The target is IacP, a probable acyl carrier protein from Salmonella typhimurium: MNMDIEARVKKVITSCIAVDVDSINGQTHLVEDLYADSLDLIDIVFGLSEEFDISCNENDLPDMMTFADICRVVKKSLESRV

The starting binder is an antibody Fv: VH: QVQLQESGPGLVKPSETLSLTCTVSGFSIKAASWHWVRQAPGKGLEWLGVILGSIYVGYNTPFTSRLTISVDTSKNQFSLKLSSVTAADTAVYYCARLDSDALSHWGQGTLVTVSS VL: EIVLTQSPDFQSVTPKEKVTITCRASQSIDSYLHWYQQKPDQSPKLLIKHASELMSGIPSRFSGSGSGTDFTLTINSLEAEDAATYYCQQSFNTPRTFGQGTKLEIK

Modelled complex:
Amino acid sequence: MNMDIEARVKKVITSCIAVDVDSINGQTHLVEDLYADSLDLIDIVFGLSEEFDISCNENDLPDMMTFADICRVVKKSLESRV
Amino acid sequence: QVQLQESGPGLVKPSETLSLTCTVSGFSIKAASWHWVRQAPGKGLEWLGVILGSIYVGYNTPFTSRLTISVDTSKNQFSLKLSSVTAADTAVYYCARLDSDALSHWGQGTLVTVSS
Amino acid sequence: EIVLTQSPDFQSVTPKEKVTITCRASQSIDSYLHWYQQKPDQSPKLLIKHASELMSGIPSRFSGSGSGTDFTLTINSLEAEDAATYYCQQSFNTPRTFGQGTKLEIK
């Protein structure tokens, strides 16, 4: 489960930001390390919603600054079954 | 290292607007969400709201009509305005940075007293 | 909104004793519960996140446990410097809410 979530989150990130998938680890920061702008962050949220069939939206962005944060938010959303 | 410092008037008259600024150093304000928390004298902590750059702002329900949180990226600052204040708004106001789901960095806090 | 109820409200404790503080959530919050320490005239300090993850630089005498609705902060062998007010805080739902606090005093 966790490795499946991580791989799928990396797939979404790399579809939105030009980055080497192998350089992404739990502490990788979307803004400071990957230079994501506001549009990139919004695209990632929509990509996650589509990839996981979940209700991830802009309200979740405050808690989604690192790769580990994103995985946690996705896991929380899957467990809540919204 | 990340540091946060609140600033603003320590005394505000009833019915006026409380205005505070948090200055962030050692970290880009665009790269995290920033929170306001307050604590009335001798009381517990109350979460007021959050801002993430120009993307998102959210407020605790009782404050929706009176609270505005804003950011100035050129100054690396974010601000709080609370309108129509009463004595019940007397508190120490803290700014804080969210990191990995928890408020990991806090300012020193500033006391704002609402009094005639 | 999720209400967090701490117990006890305050406790007077002898140094070197074990101290247990509880936090109960009004609904399940899984492990999305954090603990803060606040000493007099200071800002809160994050001790533990996600129920049991001890923050870097926090003494190992502090530990946290629990999930769902019932959570515990434990201080093994209390030190005088641990006199403070302790708050639990949940991040499961907006708004983020805090418990009412537990004040520890040294006898």

The site is largely helical. The heavy chain covers target H29, V31 and E32 and gathers around P62, in a target loop. Both chains reach target D63 and R72, and the light chain meets target K76. Numbering runs sequentially along each chain, with no antibody scheme. All structures and outcomes here are computed rather than measured, so real binding may differ.

You need a binder at least as good as the start, your first working design. Does heavy-chain S33T, in CDR-H1, clear that bar? No, it is predicted to fall far short. The serine rests against target P62 and hydrogen-bonds to its backbone. Threonine keeps the hydroxyl, yet the model cannot place this variant reliably, suggesting little room for an extra methyl group.

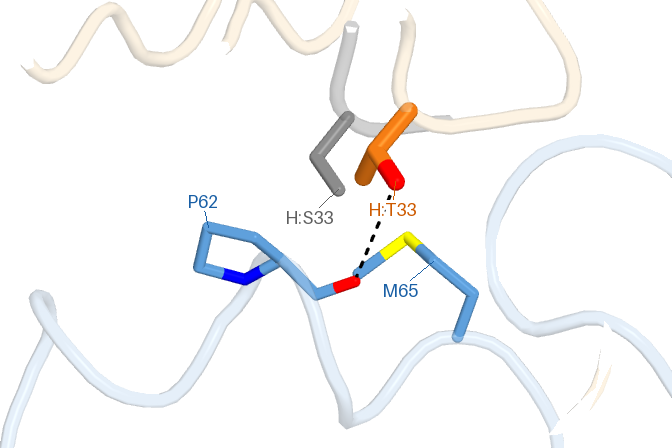
Heavy-chain S33T beside target P62 and M65, with the old side chain gray, the new one orange and target residues blue. Throughout, dashed lines are the polar contacts of just the one model drawn; the description keeps to bonds found in a majority of the models.

Where does heavy-chain D101F, in CDR-H3, land relative to the working design? Probably below it, in the prediction. The aspartate forms a salt bridge with target R72 but lies near the like-charged target D63. Phenylalanine gives up both charge interactions and lies against target D63, D69, R72 and V73. New hydrogen bonds form elsewhere, while one from the light-chain S91 backbone to target K76 disappears. The losses may outweigh the gains.

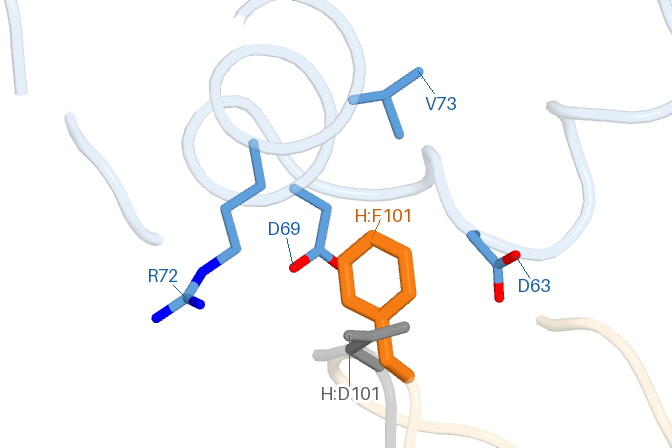
Heavy-chain D101F with target D63, D69, R72 and V73.

If you try light-chain Y32W, in CDR-L1, what do you anticipate for binding? The model points to a probable decline. Either ring lies against target R72 and K76, but nearby contacts shift: heavy-chain D101 gains a salt bridge to target K76, and light-chain F92 stops packing against that lysine. The larger ring may disturb its neighbours.

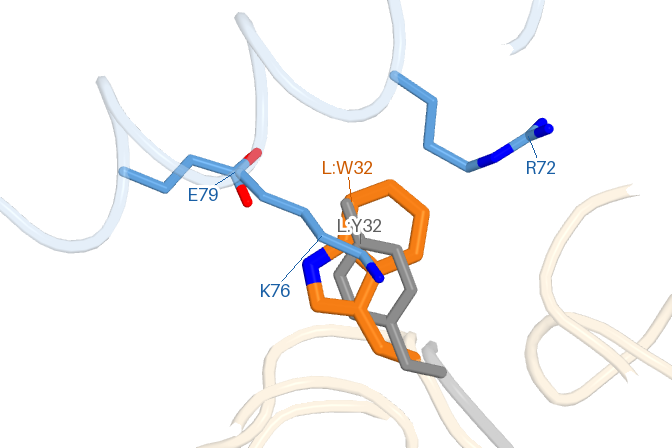
Light-chain Y32W with target R72, K76 and E79.

Can heavy-chain A31Y and L98H together, in CDR-H1 and CDR-H3, at least match the working design? No, their predicted binding is far worse. The alanine touches target V31 and E32, and the leucine leans on target D63. With both replaced, no dependable complex emerges, and this step alone cannot tell us which mutation is responsible.

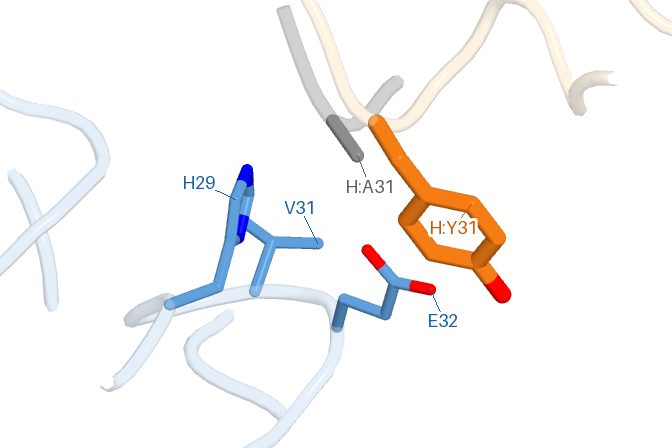
Heavy-chain A31Y with target H29, V31 and E32.

Where, then, does heavy-chain A31Y land by itself? About level, by the prediction, so it is not carried forward. Tyrosine preserves the backbone hydrogen bond to target H29 and the contacts with target V31 and E32, and adds packing against that histidine. This tolerance suggests that the previous loss comes from heavy-chain L98H, alone or in combination.

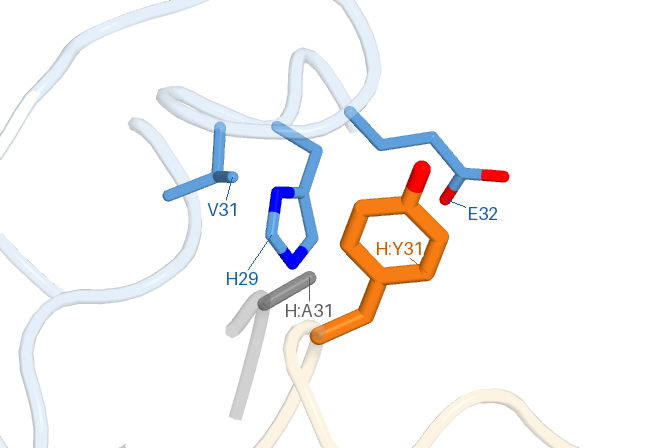
Heavy-chain A31Y beside target H29, V31 and E32.

What would you expect from heavy-chain S28Y, in the same loop? A large decline in predicted binding. Serine and tyrosine alike only graze target E32, and the variant even gains contacts elsewhere, including heavy-chain F27 against that glutamate. The contacts do not explain this result.

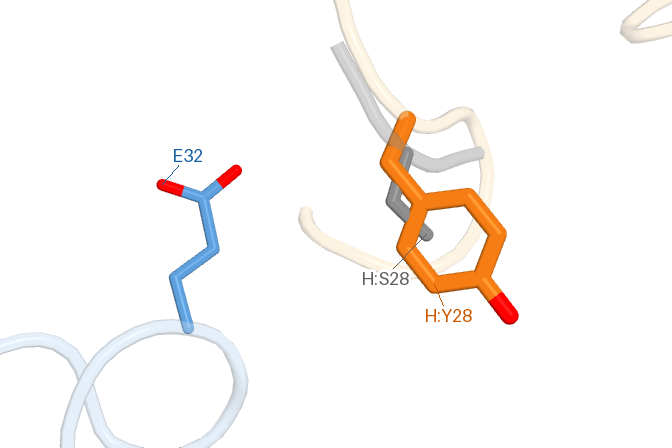
Heavy-chain S28Y with target E32.

Does heavy-chain S100K, in CDR-H3, keep up with the working design? No, it is computed to fall far behind. The serine just brushes target D69 and R72, and with lysine the model finds no convincing arrangement. Lysine might pair with the aspartate, but its length, or its positive charge near the arginine, may cost more.

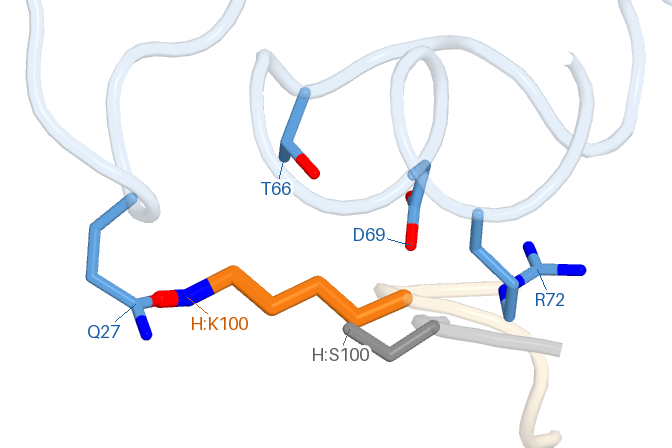
Heavy-chain S100K with target Q27, T66, D69 and R72.

Where would you rank light-chain Y32Q against the working design? The prediction puts it below. Glutamine still touches target R72 but loses the tyrosine's contact with target K76, and the light-chain S91 backbone lets go of that lysine too. Taken with the tryptophan step, this suggests that a tyrosine-sized ring best suits these long basic side chains.

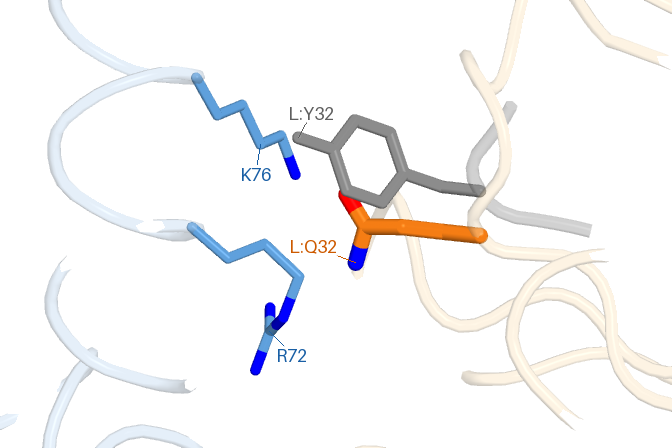
Light-chain Y32Q with target R72 and K76.

If you try heavy-chain D101E, what happens to binding? It is predicted to decline sharply. Glutamate keeps the charge that pairs aspartate with target R72, yet the complex can no longer be modelled with confidence. Bulk alone is an unlikely cause, since phenylalanine fits here. The longer reach may instead misplace the negative charge, perhaps toward target D63.

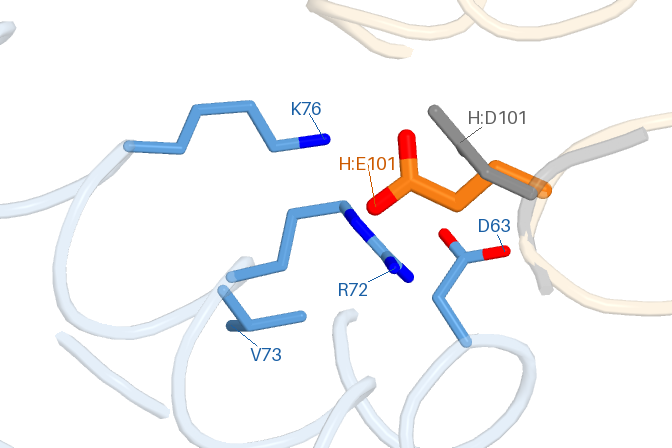
Heavy-chain D101E with target D63, R72, V73 and K76.

The working design is still the start. Does heavy-chain K30R, in CDR-H1, meet its standard? Yes, and it is predicted to surpass it. Lysine scarcely reaches target V31, whereas arginine hydrogen-bonds to the backbone of target A36. The charge is unchanged, so the benefit plausibly comes from the reach and geometry of the guanidinium group. This variant becomes the working design.

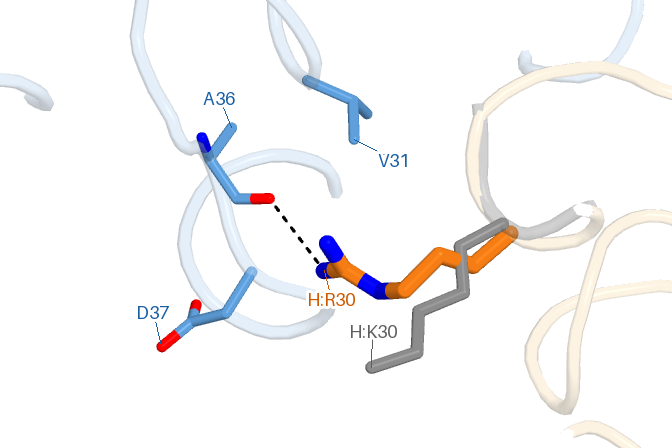
Heavy-chain K30R with target V31, A36 and D37.

Where does adding light-chain S91W and R96K, both in CDR-L3, leave you? Far below the working design, in the prediction. Beforehand, the serine's backbone hydrogen-bonds to target K76 and the arginine forms a salt bridge with target D63. Afterwards, the binder's placement is uncertain. Tryptophan may crowd the site or lysine may bridge less well, but this step cannot separate the two.

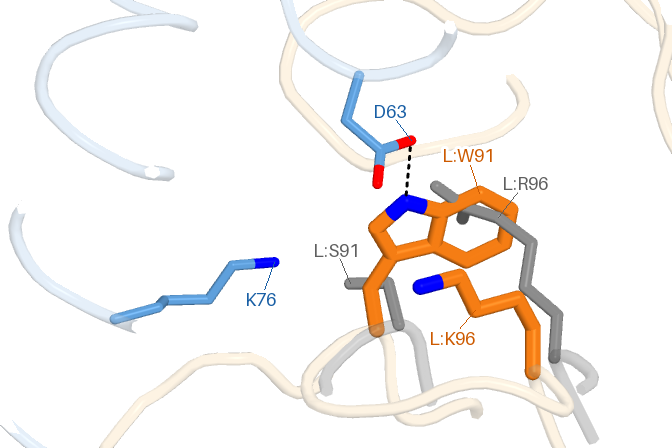
Light-chain S91W and R96K with target D63 and K76.

What do you anticipate from heavy-chain S54D, in CDR-H2, combined with heavy-chain D101F? A slight predicted improvement, and both are carried forward. Where serine only skims target S38, aspartate hydrogen-bonds to it. Phenylalanine again trades a salt bridge for packing across target D63, D69, R72 and V73, while light-chain Y32 and H50 gain hydrogen bonds to that arginine. Since the phenylalanine alone probably hurts, it is tempting to credit the new aspartate. However, that mutation is never tested singly, and the background now includes heavy-chain K30R.

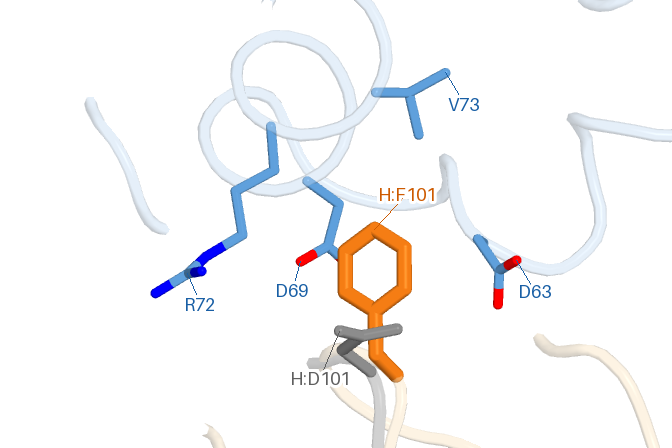
Heavy-chain D101F beside target D63, D69, R72 and V73.

Is a variant with heavy-chain L98Y and light-chain F92W, in CDR-H3 and CDR-L3, at least as good as this working design? No, it is predicted to be far worse. The leucine sits against target D63, and the phenylalanine holds target K76 through packing and a backbone hydrogen bond. Enlarging both leaves no trustworthy model of the complex, possibly because one or both crowd the interface.

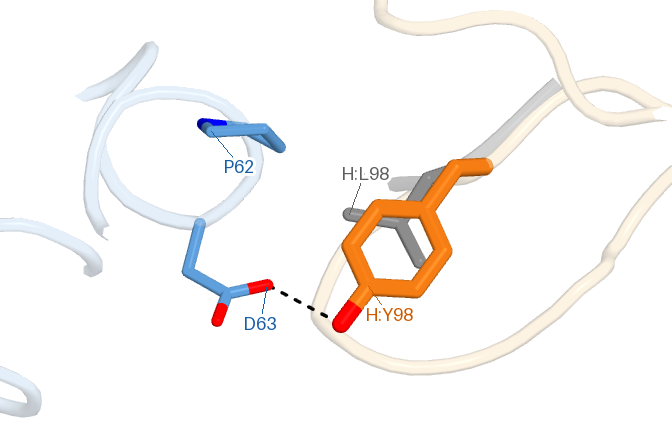
Heavy-chain L98Y with target P62 and D63.

Where does light-chain S31D, in CDR-L1, land relative to the working design? Above it, by the prediction, and the mutation is kept. Serine has no consistent partner on the target, while aspartate forms a salt bridge with target R72. That arginine loses an acidic partner with heavy-chain D101F, so this step plausibly restores the charge pairing while keeping the ring's packing.

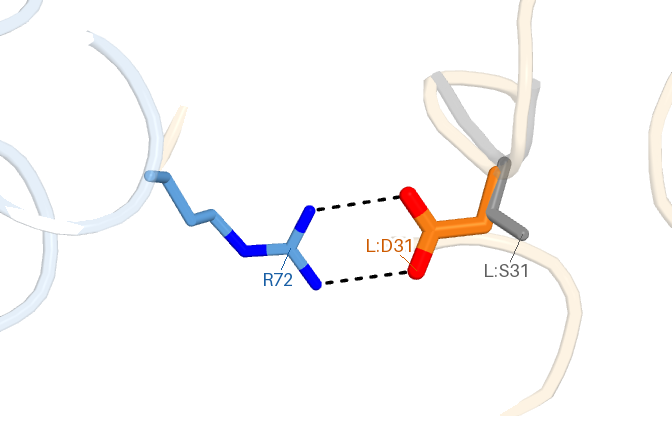
Light-chain S31D with target R72.

What would you expect from heavy-chain V57T, in CDR-H2, together with light-chain F92W? Essentially no change in predicted binding, so neither is kept. Neither valine nor threonine steadily engages the target, and tryptophan repeats the phenylalanine's packing and backbone hydrogen bond at target K76. Its acceptance here casts suspicion on heavy-chain L98Y in the earlier pair, although the backgrounds differ.

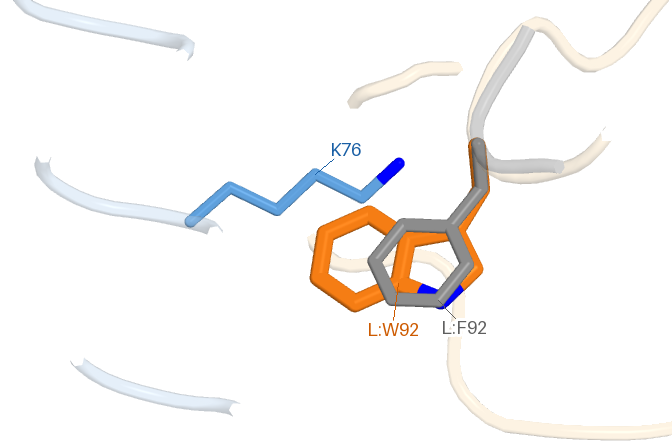
Light-chain F92W with target K76.

The best design overall carries heavy-chain K30R, S54D and D101F with light-chain S31D, and is predicted to bind far better than the start: VH: QVQLQESGPGLVKPSETLSLTCTVSGFSIRAASWHWVRQAPGKGLEWLGVILGDIYVGYNTPFTSRLTISVDTSKNQFSLKLSSVTAADTAVYYCARLDSFALSHWGQGTLVTVSS VL: EIVLTQSPDFQSVTPKEKVTITCRASQSIDDYLHWYQQKPDQSPKLLIKHASELMSGIPSRFSGSGSGTDFTLTINSLEAEDAATYYCQQSFNTPRTFGQGTKLEIK

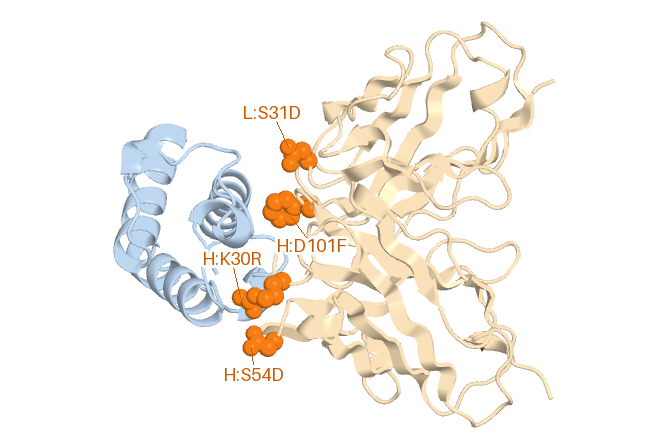
The whole final complex, with the target pale blue, the binder pale orange and side chains that differ from the start as orange spheres.

What does this target want from a binder? The predictions favor a close fit around target P62, with serine at heavy-chain 33 and the nonpolar surfaces of heavy-chain V50, L52 and Y56. Beside it, they favor keeping heavy-chain L98 and light-chain R96 against target D63. Arginine at heavy-chain 30 supplies a hydrogen bond to the target backbone. Aspartate at heavy-chain 54 and phenylalanine at heavy-chain 101 are supported only as a pair, and do better with aspartate at light-chain 31 to meet target R72. For target K76, the predictions favor aromatic neighbours: tyrosine at light-chain 32, and phenylalanine or tryptophan at light-chain 92.

They argue against tyrosine at heavy-chain 28, lysine at heavy-chain 100, the light-chain S91W and R96K pair and, less directly, rings at heavy-chain 98. They also disfavor heavy-chain S33T and D101E, where a single added carbon brings a large predicted loss.